Engineer: The target is an SMI1/KNR4 family protein from Curtobacterium: MDSALRYELVESEASRVSRPPEAHRRATVRERRLTTVEERQVEVLLIAPEGFQYPERFQRALAQDPLPDIDPFMWTSEDENQTKNWVDIVGEQYPARSLVPFAKQQDTDDVFCFDGGDHSGNPPVLIIHTFASPGTEYRGQWTSFDVWWEEMEEHRAAWLTEQEED

The starting design is a 71-residue minibinder: MTKIEKKIKKHKKVYLEAFEEITDELFEMMDEMQALLIKFPDDYEFLKLYFDKLRKVYFKFYRAKKKIRRI

Here is the predicted structure of the unmutated complex.
């Protein structure tokens, strides 16, 4: 099938390196672009449940350029469209919850979500183990983003020490 | 800056270009595996085994790329 659709996909973005699609592929590889401050601020507003208010410290982190480095964790807002991708994933897997993903642990299935049902501007942070059977995905929580941030920083400091020793 | 980091800095542009390409390809593979995990939840144990291996490789290159970028 060499339709105009396939031709455009090959010619527009990846055509200079040309990859003949003998079998169907998902959309062509494209470089994931880092978000600007404005892009990620808009993205998180678009995915927020009505009435939901992001914590102030989270908003301060998103306003930094570049985003703070939180390895071995990762912001869902770091790359273009990844917050929406994670909203779609957790929303499909756990539709009975109101989840607002904002970060994940790189080497595990754990995604950190605000409780979207808490509209106080200081919601708890839930640990959601993705791909778990519905009803078994909850793995704990912190009472606020500020508490999560402090524990994230402690984890990161220990992790960085281990990386230097290796 | 360590001795190794100084050597890598000489070829920084070439390494960044290569690692950008490698991480983009690995990410695409992960995205395909995530789509399969969502589409076929009954095959979770089989698919998850290989997804986990791919994710670990991806994030190792992802972190290496960030390290090179900062040199």
């Amino acid at each position: 099938m060499d339709s105009a659709l396939r031709y455009e996909l090959v010619e527009s973005e990846a055509s200079r390196v040309s990859r003949p699609p003998e079998a169907h592929r998902r959309a062509t590889v494209r470089e994931r672009r880092l978000t600007t401050v404005e892009e990620r601020q808009v993205e998180v507003l678009l995915i927020a449940p009505e009435g939901f208010q992001y914590p102030e410290r989270f908003q301060r982190a998103l306003a930094q350029d570049p985003l703070p480095d939180i390895d071995p964790f990762m912001w869902t807002s770091e790359d273009e469209n990844q917050t929406k991708n994670w909203v779609d994933i957790v929303g499909e897997q756990y539709p009975a919850r109101s989840l607002v993903p904002f970060a994940k642990q790189q080497d595990t299935d754990d995604v950190f979500c605000f409780d979207g049902g808490d509209h106080s501007g200081n919601p708890p942070v839930l640990i959601i183990h993705t791909f778990a059977s519905p009803g078994t995905e909850y793995r704990g929580q912190w009472t606020s983003f500020d508490v999560w941030w402090e524990e994230m920083e402690e984890h990161r400091a220990a992790w960085l020490t281990e990386q230097e020793e290796d | 800056m360590t001795k190794i980091e100084k050597k890598i800095k000489k070829h920084k542009k070439v390494y960044l270009e290569a690692f950008e390409e490698i991480t983009d390809e690995l990410f695409e593979m992960m995205d395909e595996m995530q789509a399969l995990l969502i589409k076929f939840p009954d095959d979770y144990e089989f698919l998850k085994l290989y997804f986990d291996k791919l994710r670990k490789v991806y994030f190792k290159f992802y972190r290496a790329k960030k390290k090179i970028r900062r040199i």

How does it sit on the target?

Analyst: All structures and binding changes here are a model's predictions, not measurements. The binder uses two helices. On helix 1, F27 rests against target Q82, E28 pairs with target R19, and Q34 and L37 lie against target F131.

On helix 2, binder K48, D52 and R55 face the target loop around D109. Binder F59 and Y62 cover target M74 and Q106, while R63 reaches target D71, Q106, D107 and W159. Near the binder's end, K66 forms salt bridges with target D69 and D71, and R70 with D69. This design is our first reference, and any candidate that improves on the reference replaces it.

Engineer: What does Y58->R do on helix 2?

Analyst: Predicted affinity falls sharply. Binder Y58 has no consistent target partner in the starting design, yet with arginine the model cannot place the binder reliably. The contacts don't explain this loss.

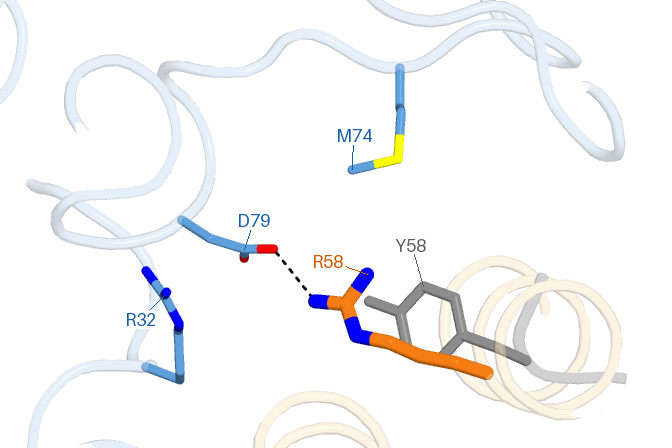
Y58->R, with the old side chain in gray, the new one in orange, and target R32, M74 and D79 in blue. The close-ups each come from a single predicted structure, whose polar contacts are dashed; the text counts only contacts that most of the models share.

Engineer: And K66->M, near the end of that helix?

Analyst: There is a large fall in predicted affinity. The lysine pairs with two acidic loop residues, target D69 and D71. Methionine has a similar reach but no charge, and no dependable binding arrangement emerges. That suggests the salt bridges help anchor this end.

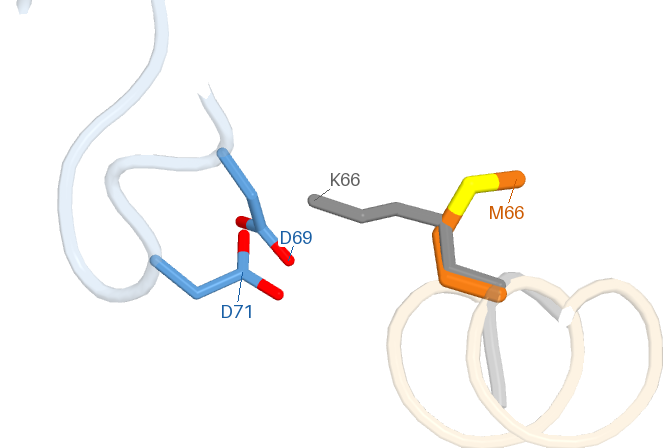
K66->M, overlaid on the reference pose beside target D69 and D71.

Engineer: How does R63->V fare?

Analyst: Predicted affinity falls steeply, and the binder's placement becomes uncertain. The arginine lies against target D71 and W159, hydrogen-bonds to Q106 and forms a salt bridge with D107. A short, nonpolar valine probably cannot replace either its reach or its polar tip.

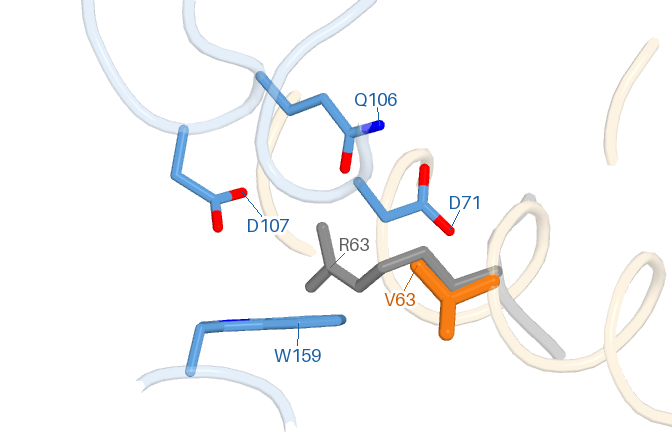
R63->V on the reference pose, with target D71, Q106, D107 and W159.

Engineer: What about reversing a charge on helix 2 with R55->E?

Analyst: Predicted affinity rises, and this candidate becomes the reference. The arginine hydrogen-bonds to the backbone of target D107 and T108 and pairs with D109. Glutamate gives those up for a salt bridge with K104, on a target strand, despite sitting near the negative D109.

The binder also shifts. Its F27 gains contact with target N85 and W86, its D24 approaches the like-charged target D79, and its R63 leaves target W159. The new charge pair and altered seating plausibly outweigh the costs together.

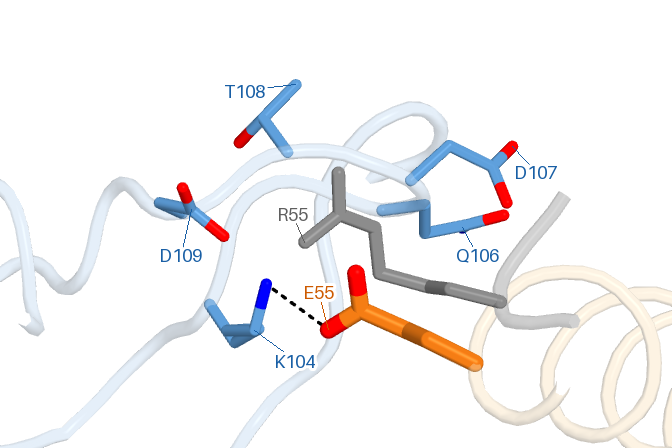
R55->E among target K104, Q106, D107, T108 and D109.

Engineer: With E55 carried forward, what does K48->R do?

Analyst: Predicted affinity is essentially unchanged, so K48 stays. Either side chain forms a salt bridge with target D109, suggesting that the positive charge matters more than which residue supplies it. Binder D52 is no longer close to D109, but no net benefit shows.

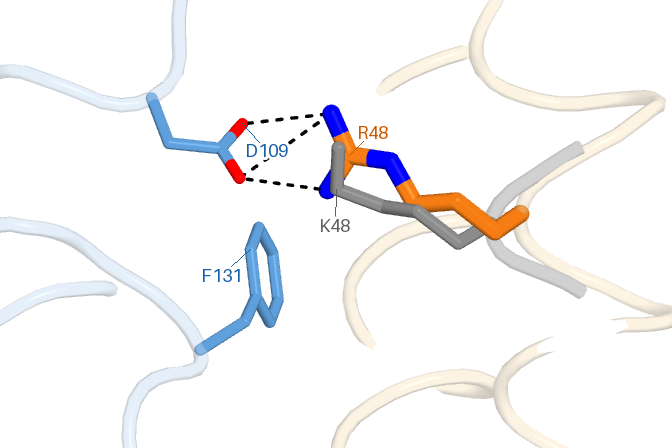
K48->R beside target D109 and F131.

Engineer: What happens with R63->N?

Analyst: This candidate falls far below the reference in predicted affinity. The reference arginine hydrogen-bonds to target Q106 and pairs with D107, whereas asparagine leaves the model without a convincing complex. Asparagine can make hydrogen bonds, but it is short and neutral, so polarity alone seems insufficient.

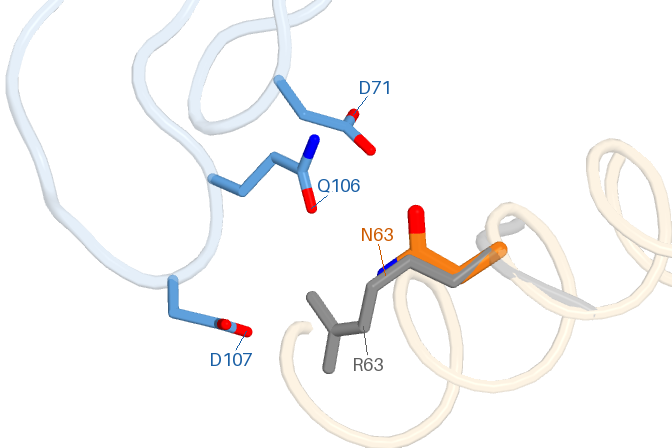
R63->N, overlaid on the reference pose near target D71, Q106 and D107.

Engineer: And Y58->I?

Analyst: Predicted affinity falls a long way. In the current reference, binder Y58 rests against target M74 and hydrogen-bonds to Q82. Isoleucine is hydrophobic but lacks the ring and hydroxyl, and the binder has no reliable placement. Since arginine also fares badly, tyrosine's shape may matter beyond that hydrogen bond.

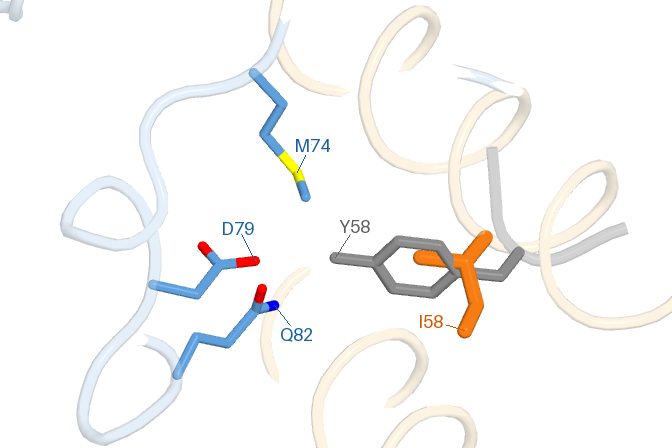
Y58->I on the reference pose, with target M74, D79 and Q82.

Engineer: One helical turn along, what comes of Y62->A?

Analyst: It lowers predicted affinity. The tyrosine spans target M74, E78 and Q106 and hydrogen-bonds to E78, while alanine touches only M74. The binder shifts, bringing its F27 onto target I89 and its M30 onto target W86, but its F59 and R63 lose their interactions with target D107. The added helix 1 packing apparently does not compensate.

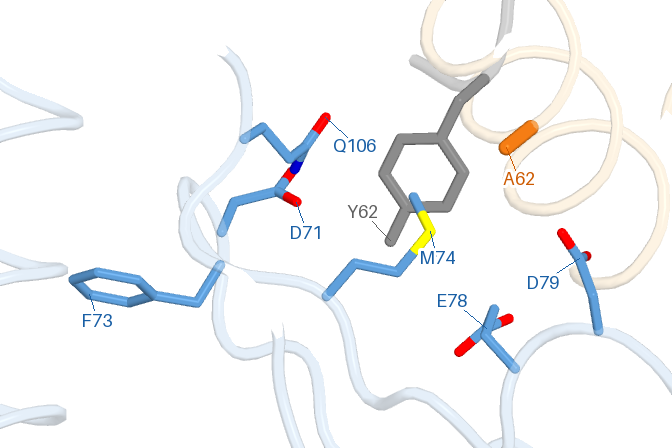
Y62->A with target residues including M74, E78 and Q106.

Engineer: How does F59->Y compare with the reference?

Analyst: It raises predicted affinity, so Y59 joins E55 in the reference. Phenylalanine touches target M74, K104, Q106 and D107, and tyrosine keeps only Q106 and D107. Meanwhile, binder R63 settles against target D71 and W159, binder F27 trades target W86 for N81, and binder K65 loses a salt bridge with target D79.

A ring with a polar tip may suit this polar loop, but no hydrogen bond from the hydroxyl appears, so the gain could be indirect.

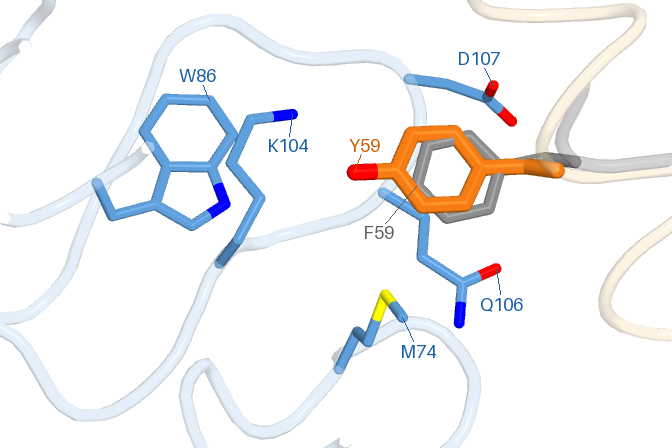
F59->Y, with the old binder overlaid on the new pose near target M74, W86, K104, Q106 and D107.

Engineer: On that background, what does R63->L give?

Analyst: A steep fall in predicted affinity, with no trustworthy placement. Here the arginine lies against target D71 and W159 and hydrogen-bonds to Q106. Leucine offers hydrophobic surface but cannot make that bond. Taken with valine and asparagine, it suggests a need for a long, positive hydrogen-bond donor, though these edits don't separate length from charge.

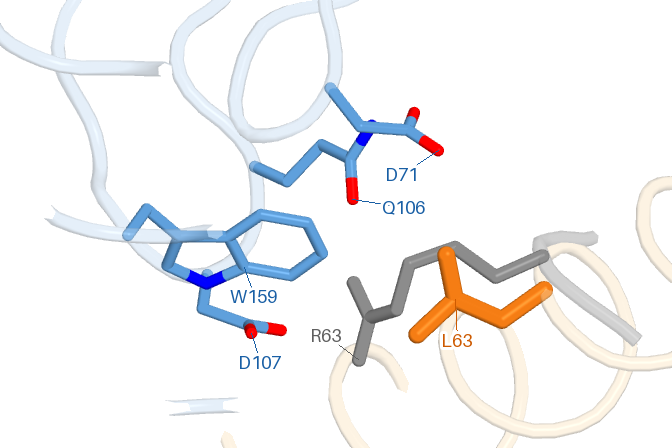
R63->L on the reference pose, beside target D71, Q106, D107 and W159.

Engineer: What about the charge reversal K48->E?

Analyst: Predicted affinity falls heavily. The salt bridge with target D109 disappears, glutamate finds no lasting partner, and the binder adopts a different pose. With binder D52 and E55 already near D109, another acid probably makes the original arrangement too repulsive.

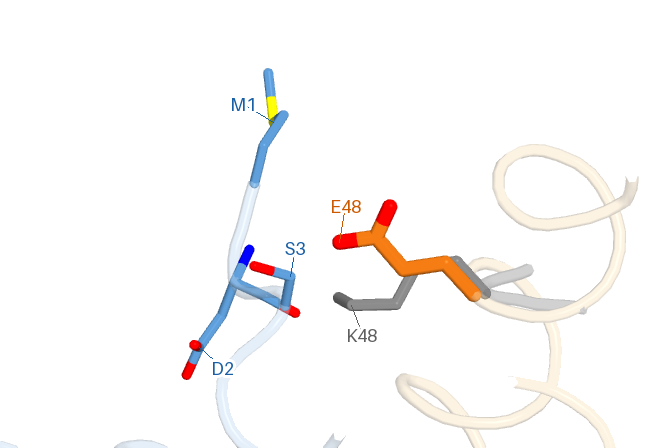
K48->E, with the old binder overlaid on the new pose and target M1, D2 and S3 shown.

Engineer: How does Y59->W do?

Analyst: Predicted affinity falls. Tryptophan keeps the tyrosine's contacts with target Q106 and D107 and adds M74 and K104, but the binder shifts. The larger ring may push the helix out of its preferred seating, so touching more of the target need not mean a better fit.

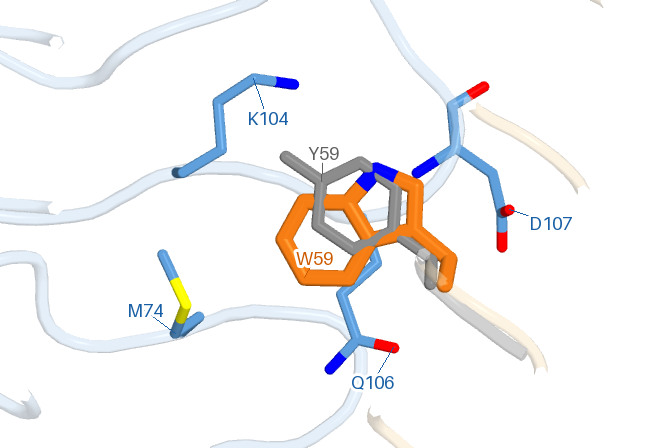
Y59->W, with the old binder overlaid on the new pose beside target M74, K104, Q106 and D107.

Engineer: And Y62->W?

Analyst: That also lowers predicted affinity. Tryptophan still covers target M74 and E78 and adds Q106, but its hydrogen bond goes to D79 instead of E78. The binder moves and gains contacts, including its F51 with target F131. However, binder F27 loses target N81, R63 loses target W159, and R70 loses its salt bridge with target D69. With alanine also behind, tyrosine looks like the best-matched size.

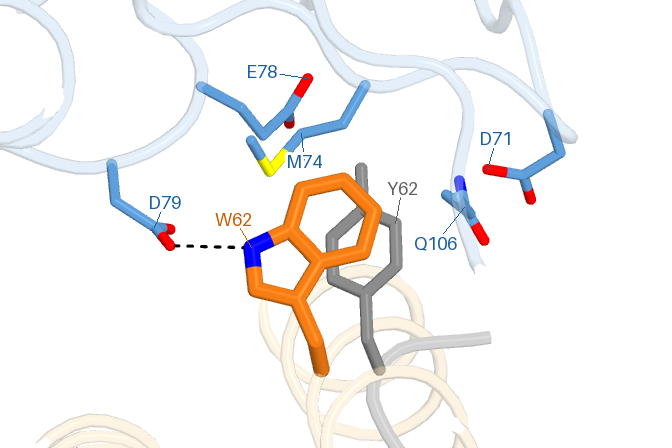
Y62->W among target D71, M74, E78, D79 and Q106.

Engineer: What is the result for K66->Y?

Analyst: Predicted affinity falls sharply, and the model finds no clear way to seat the binder. Tyrosine cannot reproduce the lysine's salt bridges with target D69 and D71. As with methionine, the likely problem is the missing positive charge opposite an acidic loop.

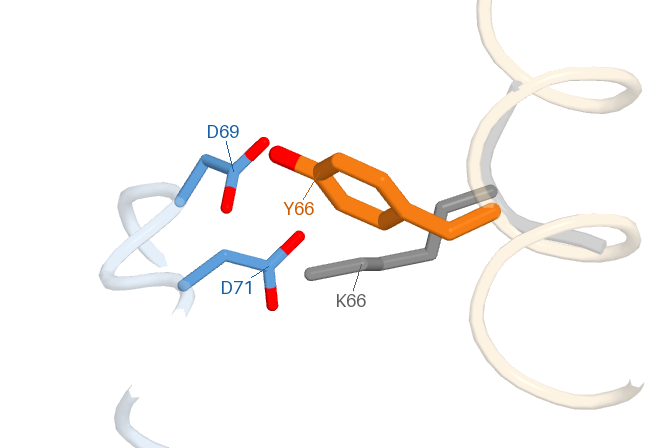
K66->Y, overlaid on the reference pose with target D69 and D71.

Engineer: Over on helix 1, what does D31->Q do?

Analyst: Predicted affinity rises, and Q31 is carried into the reference. Aspartate only grazes N85, on a target helix, while glutamine hydrogen-bonds to it. Binder Q34 also gains a hydrogen bond to N85, and binder F51 meets target F131. The longer, neutral amide probably reaches its partner more easily, helping the nearby side chains settle.

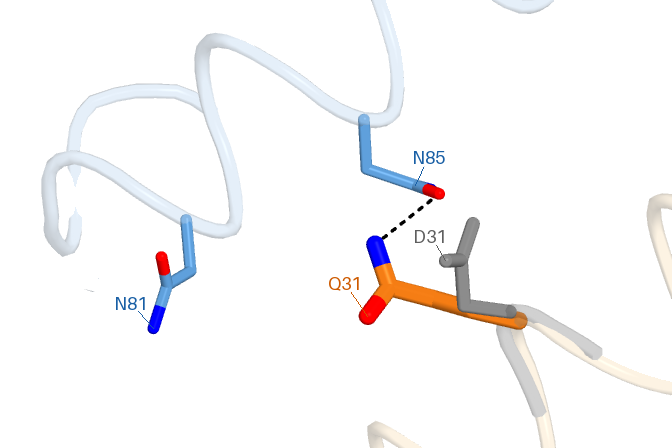
D31->Q beside target N81 and N85.

Engineer: Back on helix 2, how about Y59->T?

Analyst: The fall in predicted affinity is large. Threonine still touches target Q106 and D107, but the binder shifts: its F27 leaves target N81, and its Q31 and Q34 lose their hydrogen bonds to target N85. A ring the size of tyrosine or phenylalanine may act as a spacer that positions both helices, with threonine too small and tryptophan too bulky.

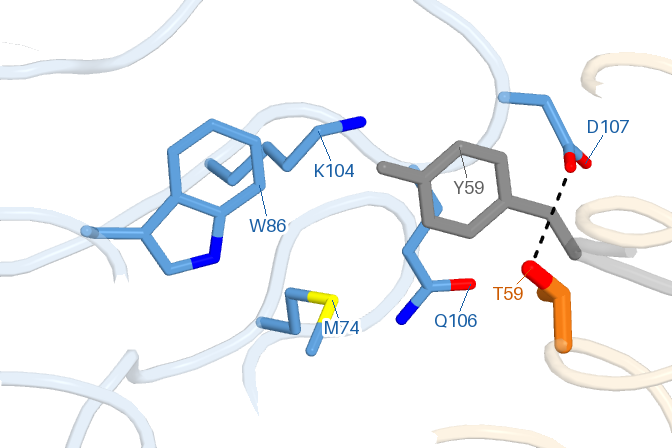
Y59->T among target M74, W86, K104, Q106 and D107.

Engineer: Which design is best overall?

Analyst: The one carrying D31->Q + R55->E + F59->Y. Its predicted affinity is far above the starting design's, and its interface is modelled with confidence. Its sequence is: MTKIEKKIKKHKKVYLEAFEEITDELFEMMQEMQALLIKFPDDYEFLKLYFDKLEKVYYKFYRAKKKIRRI

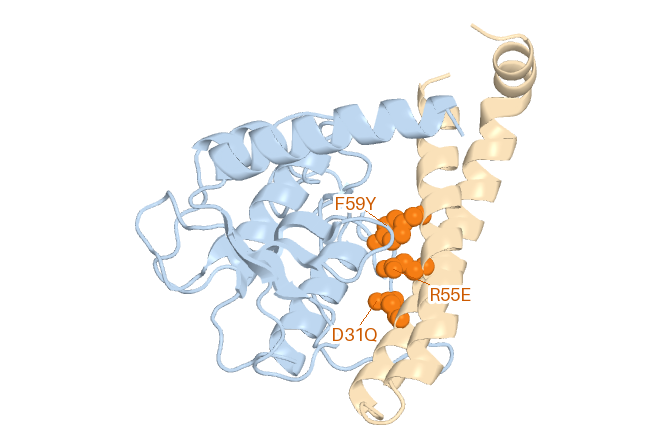
The whole complex, with the target in pale blue, the binder in pale orange, and binder Q31, E55 and Y59 as orange spheres.

Engineer: So what does this target want from a binder?

Analyst: The predictions favor positive side chains facing its acidic loops: lysine or arginine at binder position 48 for target D109, K66 for target D69 and D71, and R63 reaching target D71, Q106 and W159. Charge matching is local, though, since binder position 55 does better with glutamate paired to target K104.

In the middle of helix 2, they favor tyrosines: Y58 hydrogen-bonding to target Q82, Y59 against target Q106 and D107, and Y62 across target M74 and E78. On helix 1, they favor glutamine at 31, joining binder Q34 at target N85. Binder F27 lies along that same target helix, and binder L37, I38, Y44 and F51 surround target F131, although no edit tests those positions.

The changes to avoid, by these predictions, are an acid at binder position 48, neutral replacements at 63 or 66, removing the ring at 58, 59 or 62, and enlarging it to tryptophan at 59 or 62.